A binder for this site has to cover nonpolar patches and exposed backbone while accommodating the acidic and basic side chains around them. The target is a zinc finger CGNR domain-containing protein from Stappiaceae, possibly a single domain of it.

Target sequence: MADPTKPAPILIADHPALDFLNTVGAPYGSEIEWLESGRGLVSWMTAAGILSVSRATEISGRIPARELDAAADGARQLREWFRNLLTRHGNQLEWRLEDDQIETINRILMAGAHRFRLQFDPQGERRLELAGQYEIDTAEDLLLPIAHAIADLMTEMDRLLVRQCAGPNCTFWFNDLTKNRKRRWCDMKVCGNRAKSAAFRERRKEV

The starting design is a helical minibinder of 76 residues: MSKKQKRALKEFKKAANDPDLISAETVQKYISDLNDFIYGLNPAGFKLTKKDRKKFRKVRRKLMKKLRKAIRKEAQ

Structure prediction before any mutation:
Amino acid sequence: MADPTKPAPILIADHPALDFLNTVGAPYGSEIEWLESGRGLVSWMTAAGILSVSRATEISGRIPARELDAAADGARQLREWFRNLLTRHGNQLEWRLEDDQIETINRILMAGAHRFRLQFDPQGERRLELAGQYEIDTAEDLLLPIAHAIADLMTEMDRLLVRQCAGPNCTFWFNDLTKNRKRRWCDMKVCGNRAKSAAFRERRKEV
Amino acid sequence: MSKKQKRALKEFKKAANDPDLISAETVQKYISDLNDFIYGLNPAGFKLTKKDRKKFRKVRRKLMKKLRKAIRKEAQ
Repeated sequence: MADPTKPAPILIADHPALDFLNTVGAPYGSEIEWLESGRGLVSWMTAAGILSVSRATEISGRIPARELDAAADGARQLREWFRNLLTRHGNQLEWRLEDDQIETINRILMAGAHRFRLQFDPQGERRLELAGQYEIDTAEDLLLPIAHAIADLMTEMDRLLVRQCAGPNCTFWFNDLTKNRKRRWCDMKVCGNRAKSAAFRERRKEV
Repeated sequence: MSKKQKRALKEFKKAANDPDLISAETVQKYISDLNDFIYGLNPAGFKLTKKDRKKFRKVRRKLMKKLRKAIRKEAQ
């Protein structure tokens, strides 16, 4: 399911809307676009836990690749629109939103649908559960769970600690859940190792 | 929190702390279930207070760290 020519998605933001922002970046030097194609979009949504594996398989089998590619293009546009809002407003986003920005999200939320179904627990315990499911009829409906995650972030900004990574040339965002609330980097393994490698190469040049 | 919510939190914490849970695929399934609870359409999560949602987000953070470790080991 994942593109074998790309490393696994980097899922370090501690919120799915922020993981969505981080679907493009240069954590290893060269830029990586995880949402380049429709299959990339579906694969990322599955890896991020936004879309179940069974739903991803059904959607990929039913919806033509060209339509999924168009949905990926729409997802990239939404991602950059959302990144711009966060960059401009930071933690003040919740009360700085304008009507047209709210309408941008509402257009996706109101175009989509979801259902609740009474069903037995799929893990085979025969316990009844009430399950919700996004209706993904067209490829554009894939944006619905993503828009839902963005709306969740927007309505929770005053209770989150949303920050941009302090790493040089890093575009990643995260929600700081650390106890000391002073997290500086998206991840030591991503940005910390790159900064150490660059500093090591610079010192060798001087010697 | 409701009884169902308390049970769910306990189960996610158990998975996050389980040293034998090392498969990236299995960790991703727990993350998917937790996302559905906090951010998706699982009705059991709809009445979580904001304070209680934070408890689930912290467990999600632990599971994400576990996922990254599992991915690195499977790439070796």

All structures and outcomes here are computed rather than measured, with each mutation's effect inferred from how a structure prediction model rates the interface.

Q: The binder's loop residue L41 rests against the target's H114, G132, Q133 and Y134. What does L41→P do?

A: Predicted affinity rises, and this mutant becomes the running best. Proline keeps the same partners, so it may help by stiffening the loop. Elsewhere, binder K50 gains a salt bridge to target D158, and binder R57 meets target L160.

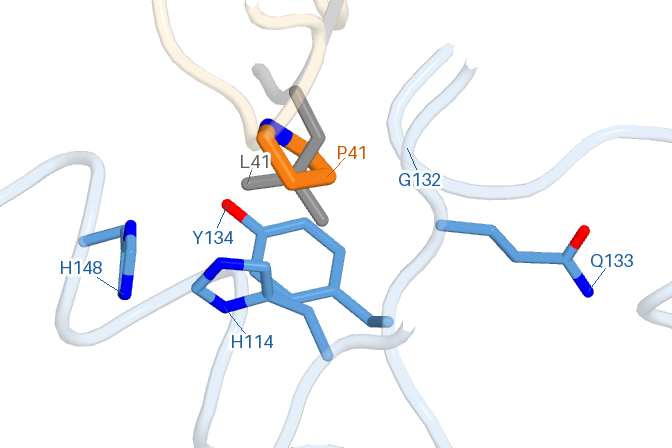
L41→P beside H114, G132, Q133 and Y134, with the old side chain gray, the new one orange and target residues blue. In every panel, a dashed line is a polar contact in that particular model; the text follows the consensus of the predictions, so the two can differ.

Q: S32 in binder helix 2 lies against target G49, while R61 in helix 3 pairs with target D14 and touches L177. How does S32→N/R61→N fare?

A: Predicted affinity falls sharply. No reliable pose emerges, and this pair alone cannot show which mutation is responsible.

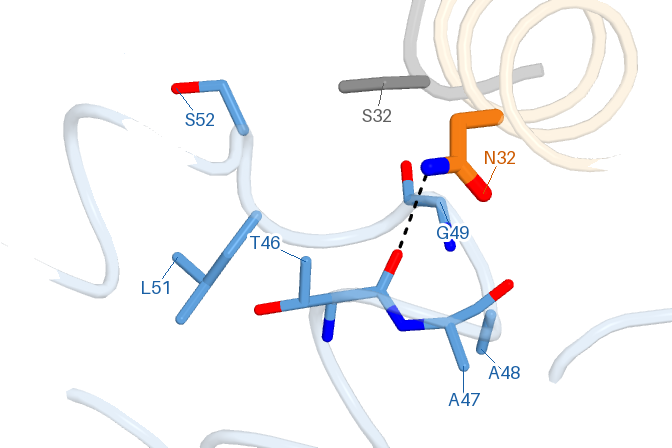
S32→N near target A48, G49 and L51.

Q: Binder M64, in helix 3, touches target L11. What if it changes along with the serine, in S32→E/M64→Q?

A: The pair is expected to hurt badly. The binder cannot be placed with confidence; crowding at target G49 and a poorer nonpolar contact are both possible causes.

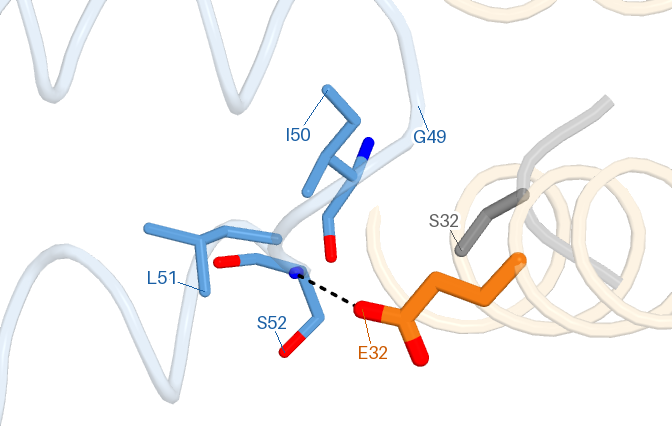
S32→E near target G49, I50 and L51.

Q: What about S32→N alone, opposite target G49?

A: Predicted affinity again drops steeply, with no dependable pose. This mutation is enough for a large loss, perhaps because so close an approach to the target backbone leaves room only for a small side chain.

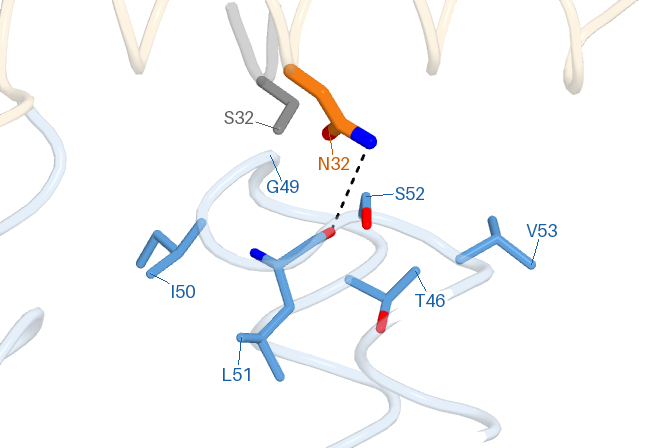
S32→N with target G49, I50 and S52.

Q: Binder R60 in helix 3 forms a salt bridge with target D19. What follows from R60→I?

A: It is expected to reduce affinity greatly. The pose becomes uncertain, plausibly because a short, branched hydrocarbon supplies neither arginine's charge nor its reach.

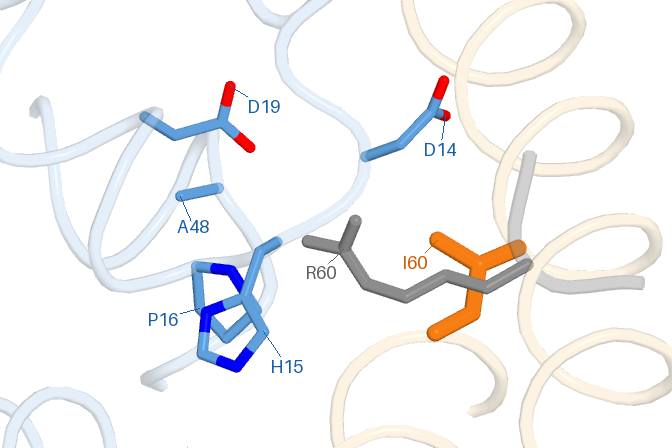
R60→I near target P16 and D19.

Q: Binder R57, also in helix 3, leans on target L160. How does R57→L compare?

A: Predicted affinity falls. Leucine touches target L177 instead, and binder K50 loses its salt bridge to target D158. The new contact apparently does not make up for those lost.

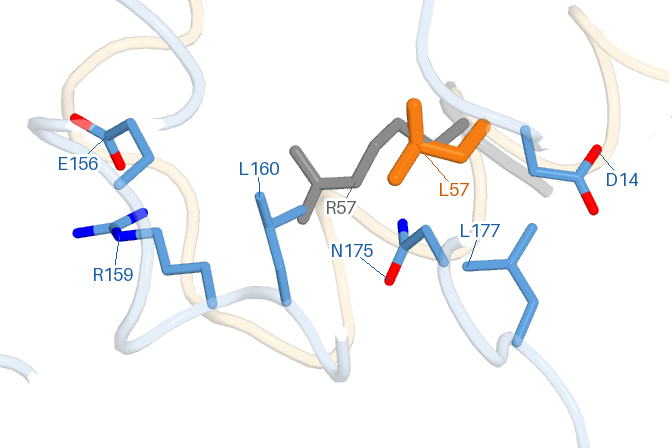
R57→L near target L160 and L177.

Q: Further along binder helix 3, R68 hydrogen-bonds to the backbone of target L11 and rests on I12. What does R68→I bring?

A: A large fall in predicted affinity, and no trustworthy pose. Isoleucine's side chain cannot donate that hydrogen bond, which may explain the loss.

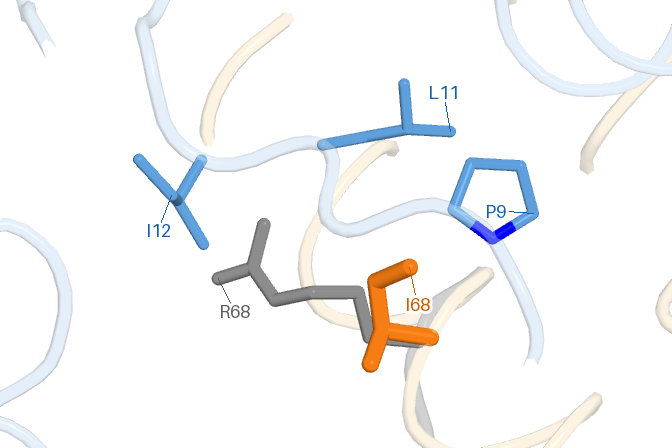
R68→I, overlaid on the earlier design's pose, near target L11 and I12.

Q: Binder K50 in helix 3 touches target E156 and R159 and pairs with D158. What is the effect of K50→R?

A: Predicted affinity is essentially unchanged, and the running best keeps lysine. Arginine retains those contacts, though its charge lies close to target R159, so either base seems to serve.

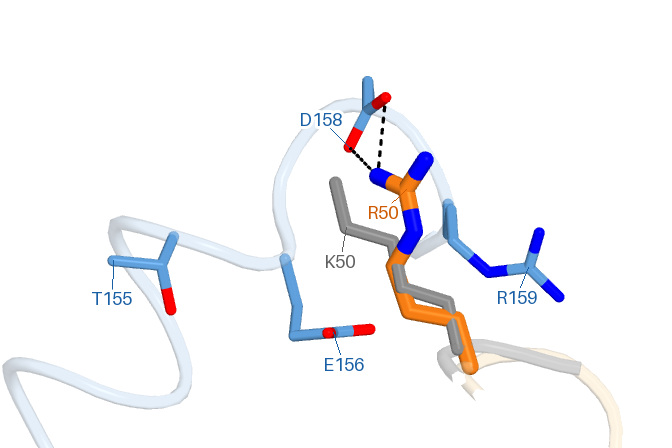
K50→R beside target E156, D158 and R159.

Q: In binder helix 2, I31 grazes target A48 and G49, and I38 just reaches target D152. How does I31→F/I38→V do?

A: It is expected to hurt. Phenylalanine settles against target A48 and G49, but valine has no lasting contact, and binder R57 and R61 leave target L160 and L177, respectively. Either mutation could be responsible.

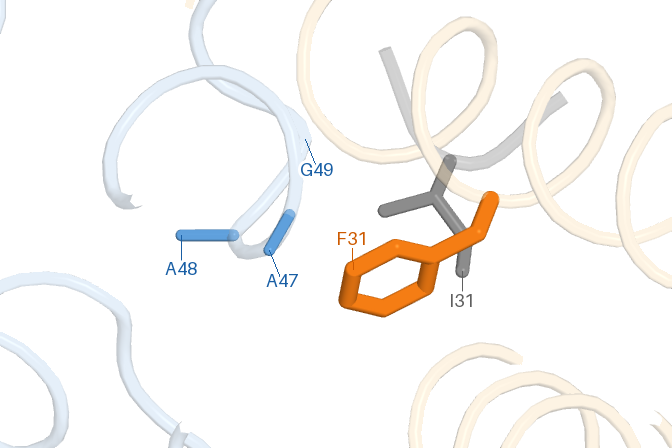
I31→F beside target A47, A48 and G49.

Q: Binder Y39 in helix 2 sits against target H15, P16 and D152. What happens with Y39→N?

A: Predicted affinity plunges, and no clear pose remains. Asparagine probably cannot reproduce the fit of the tyrosine ring.

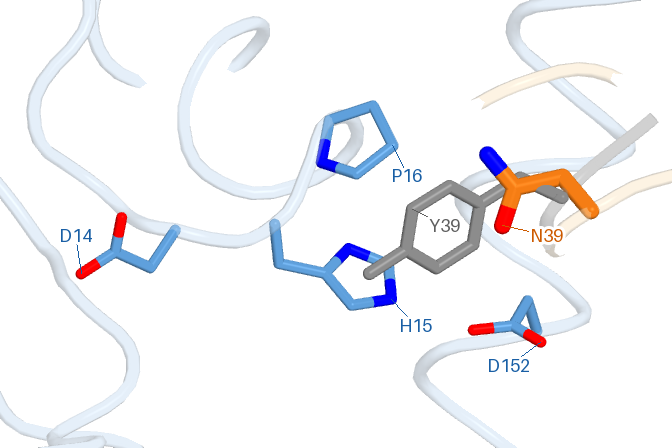
Y39→N, overlaid on the earlier design's pose, near target H15, P16 and D152.

Q: Binder R7 in helix 1 lies near the like charge of target R127, and binder R60 pairs with target D19. What does R7→E/R60→Y do?

A: The mutant is expected to reduce affinity substantially. Glutamate finds no stable partner, while tyrosine lies on target D14 and P16 without the salt bridge. Any relief of repulsion seems outweighed, though the two effects are not separated.

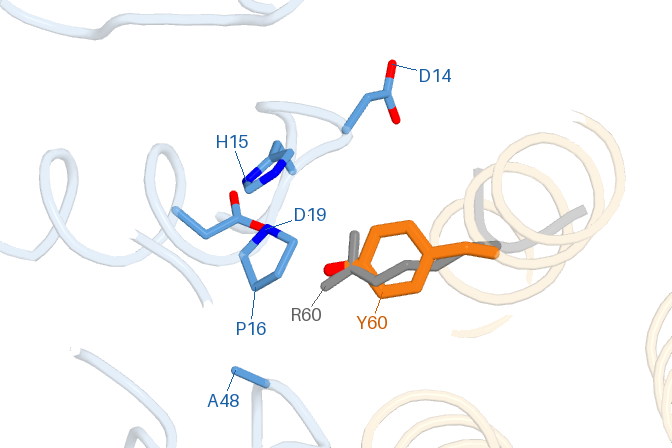
R60→Y near target D14, P16 and D19.

Q: Binder E11 in helix 1 only brushes target Q123. What if it changes together with the partner of target D19, in E11→R/R60→L?

A: Predicted affinity falls far below the running best. The new arginine pairs with target D121 and E129, but leucine makes no steady contact and the binder shifts. Losing R60 is a likely contributor, given the result of R60→I.

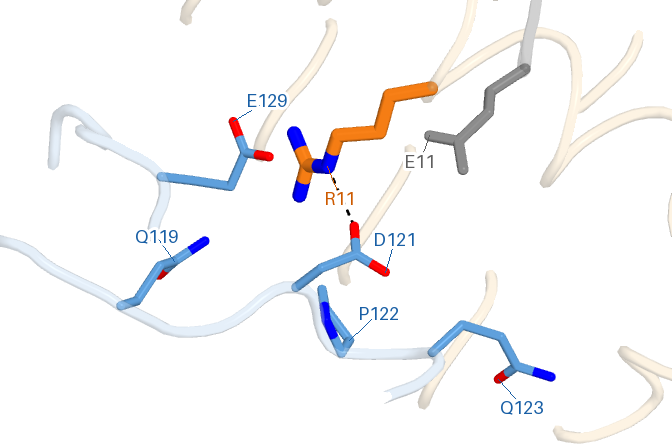
E11→R near target D121, Q123 and E129.

Q: Binder S32 faces target G49, and binder Y39 covers target H15, P16 and D152. What comes of S32→W/Y39→W?

A: The two tryptophans are expected to hurt severely, leaving the binder's placement uncertain. Excess bulk at position 32 would fit the earlier results, but either ring could be at fault.

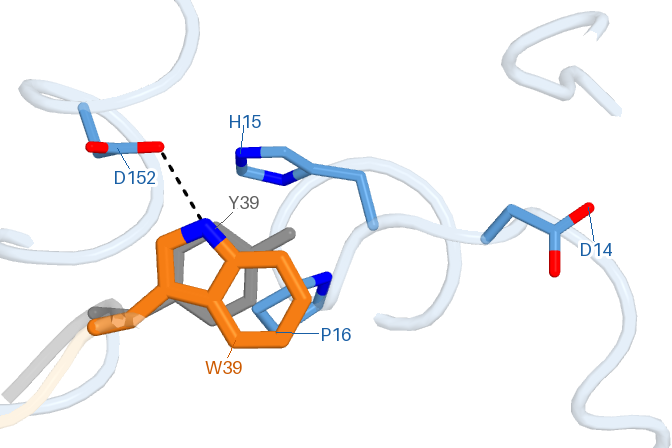
Y39→W near target H15, P16 and D152.

Q: Binder A8 in helix 1 has no stable target contact, and L67 in helix 3 skims target L11 and A47. How does A8→K/L67→N fare?

A: It is expected to enhance affinity, and both mutations join the running best. Lysine forms a salt bridge with target E129, and asparagine hydrogen-bonds to the backbone of target A47. Binder E25, Q28 and I31 also settle onto the target. Either new polar contact, or both, may account for the gain.

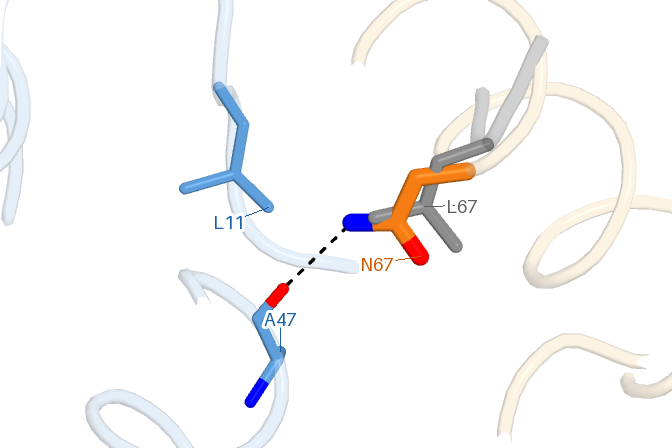
L67→N beside target L11 and A47.

Q: Binder Q28 in helix 2 now rests on target A47, and the loop's P41 on target H114, G132 and Y134. What is the effect of Q28→V/P41→Q?

A: Predicted affinity falls a long way. Valine only grazes the target around A47, and glutamine scarcely reaches target H114 and F116. Both patches seem to loosen, so the loss cannot be assigned to one mutation.

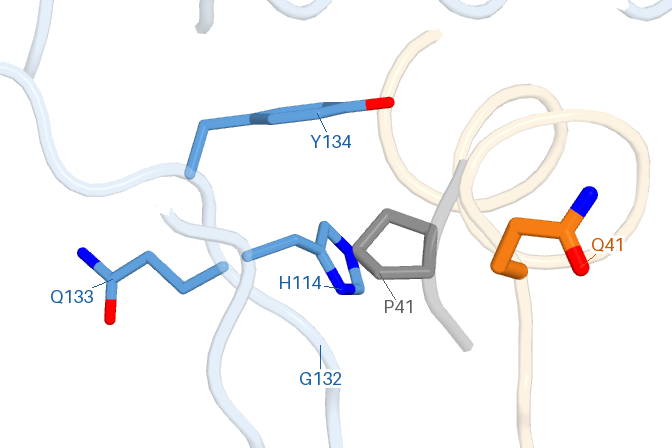
P41→Q near target H114, G132, Q133 and Y134.

Q: In the running best, binder R57 pairs with target D152 and touches L160 and L177. What does R57→W do?

A: It is expected to help, and tryptophan is carried forward. The ring lies against target H15, P16 and L177, while binder Y39 trades target H15 for H148 and A149. A broad aromatic face may cover enough of this patch to repay the lost charge, where the smaller leucine does not.

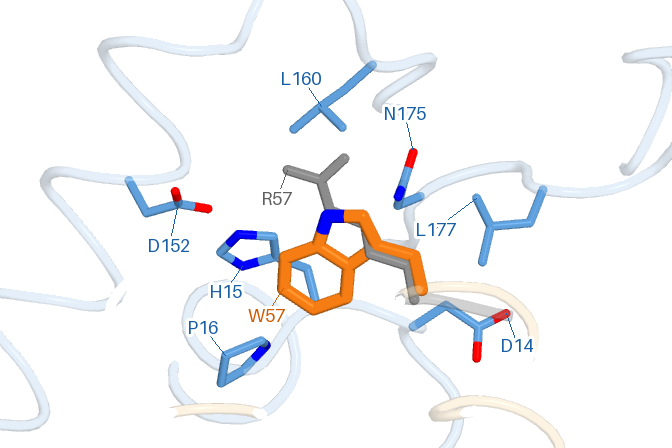
R57→W among target H15, P16, D152 and L177.

Q: Binder N67 in helix 3 hydrogen-bonds to the backbone of target A47. How does N67→Y compare?

A: Predicted affinity drops sharply. Tyrosine touches target L11 and A47 without that hydrogen bond, and binder E25 and I31 lose their contacts. The larger ring may push helix 2 out of position.

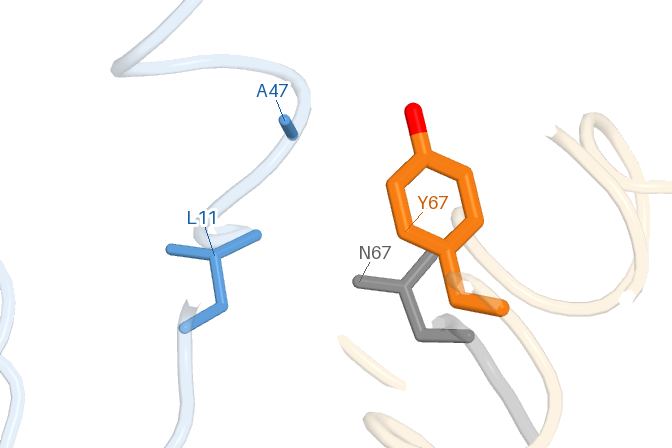
N67→Y beside target L11 and A47.

The best design overall carries A8→K/L41→P/R57→W/L67→N, and its predicted affinity is far above that of the start.

Final sequence: MSKKQKRKLKEFKKAANDPDLISAETVQKYISDLNDFIYGPNPAGFKLTKKDRKKFWKVRRKLMKKNRKAIRKEAQ

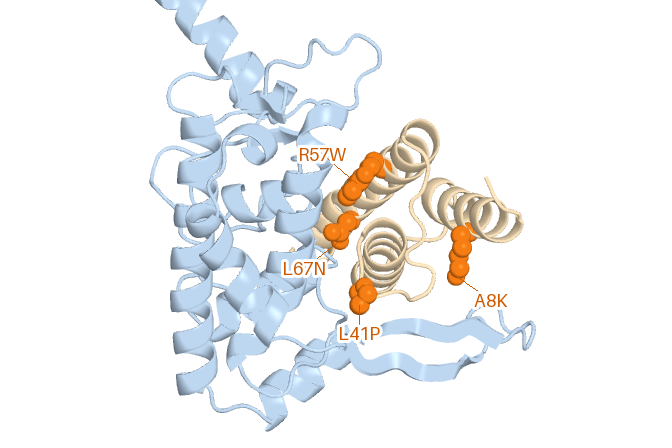
The final complex, with the target pale blue, the binder pale orange and the side chains that differ from the start as orange spheres.

For this target, the predictions favor a binder that holds helix 2 close to the backbone around target G49, with a small serine at position 32 and a hydrogen bond from N35. They favor tyrosine at binder position 39 and tryptophan at 57 around target P16, and proline at loop position 41 against the target's strands. Lysine at binder position 8, facing target E129, and asparagine at 67, bonded to the backbone of target A47, are favored as a pair.

Along binder helix 3, arginine is preferred at 68, where it reaches the backbone of target L11, and at 60, although in the final model that arginine rests on target P16 rather than pairing with D19. Position 50 accepts lysine or arginine. The changes the predictions most clearly advise against are a larger side chain at 32, asparagine at 39, leucine at 57, tyrosine at 67, and hydrophobic replacements for the arginines at 60 and 68.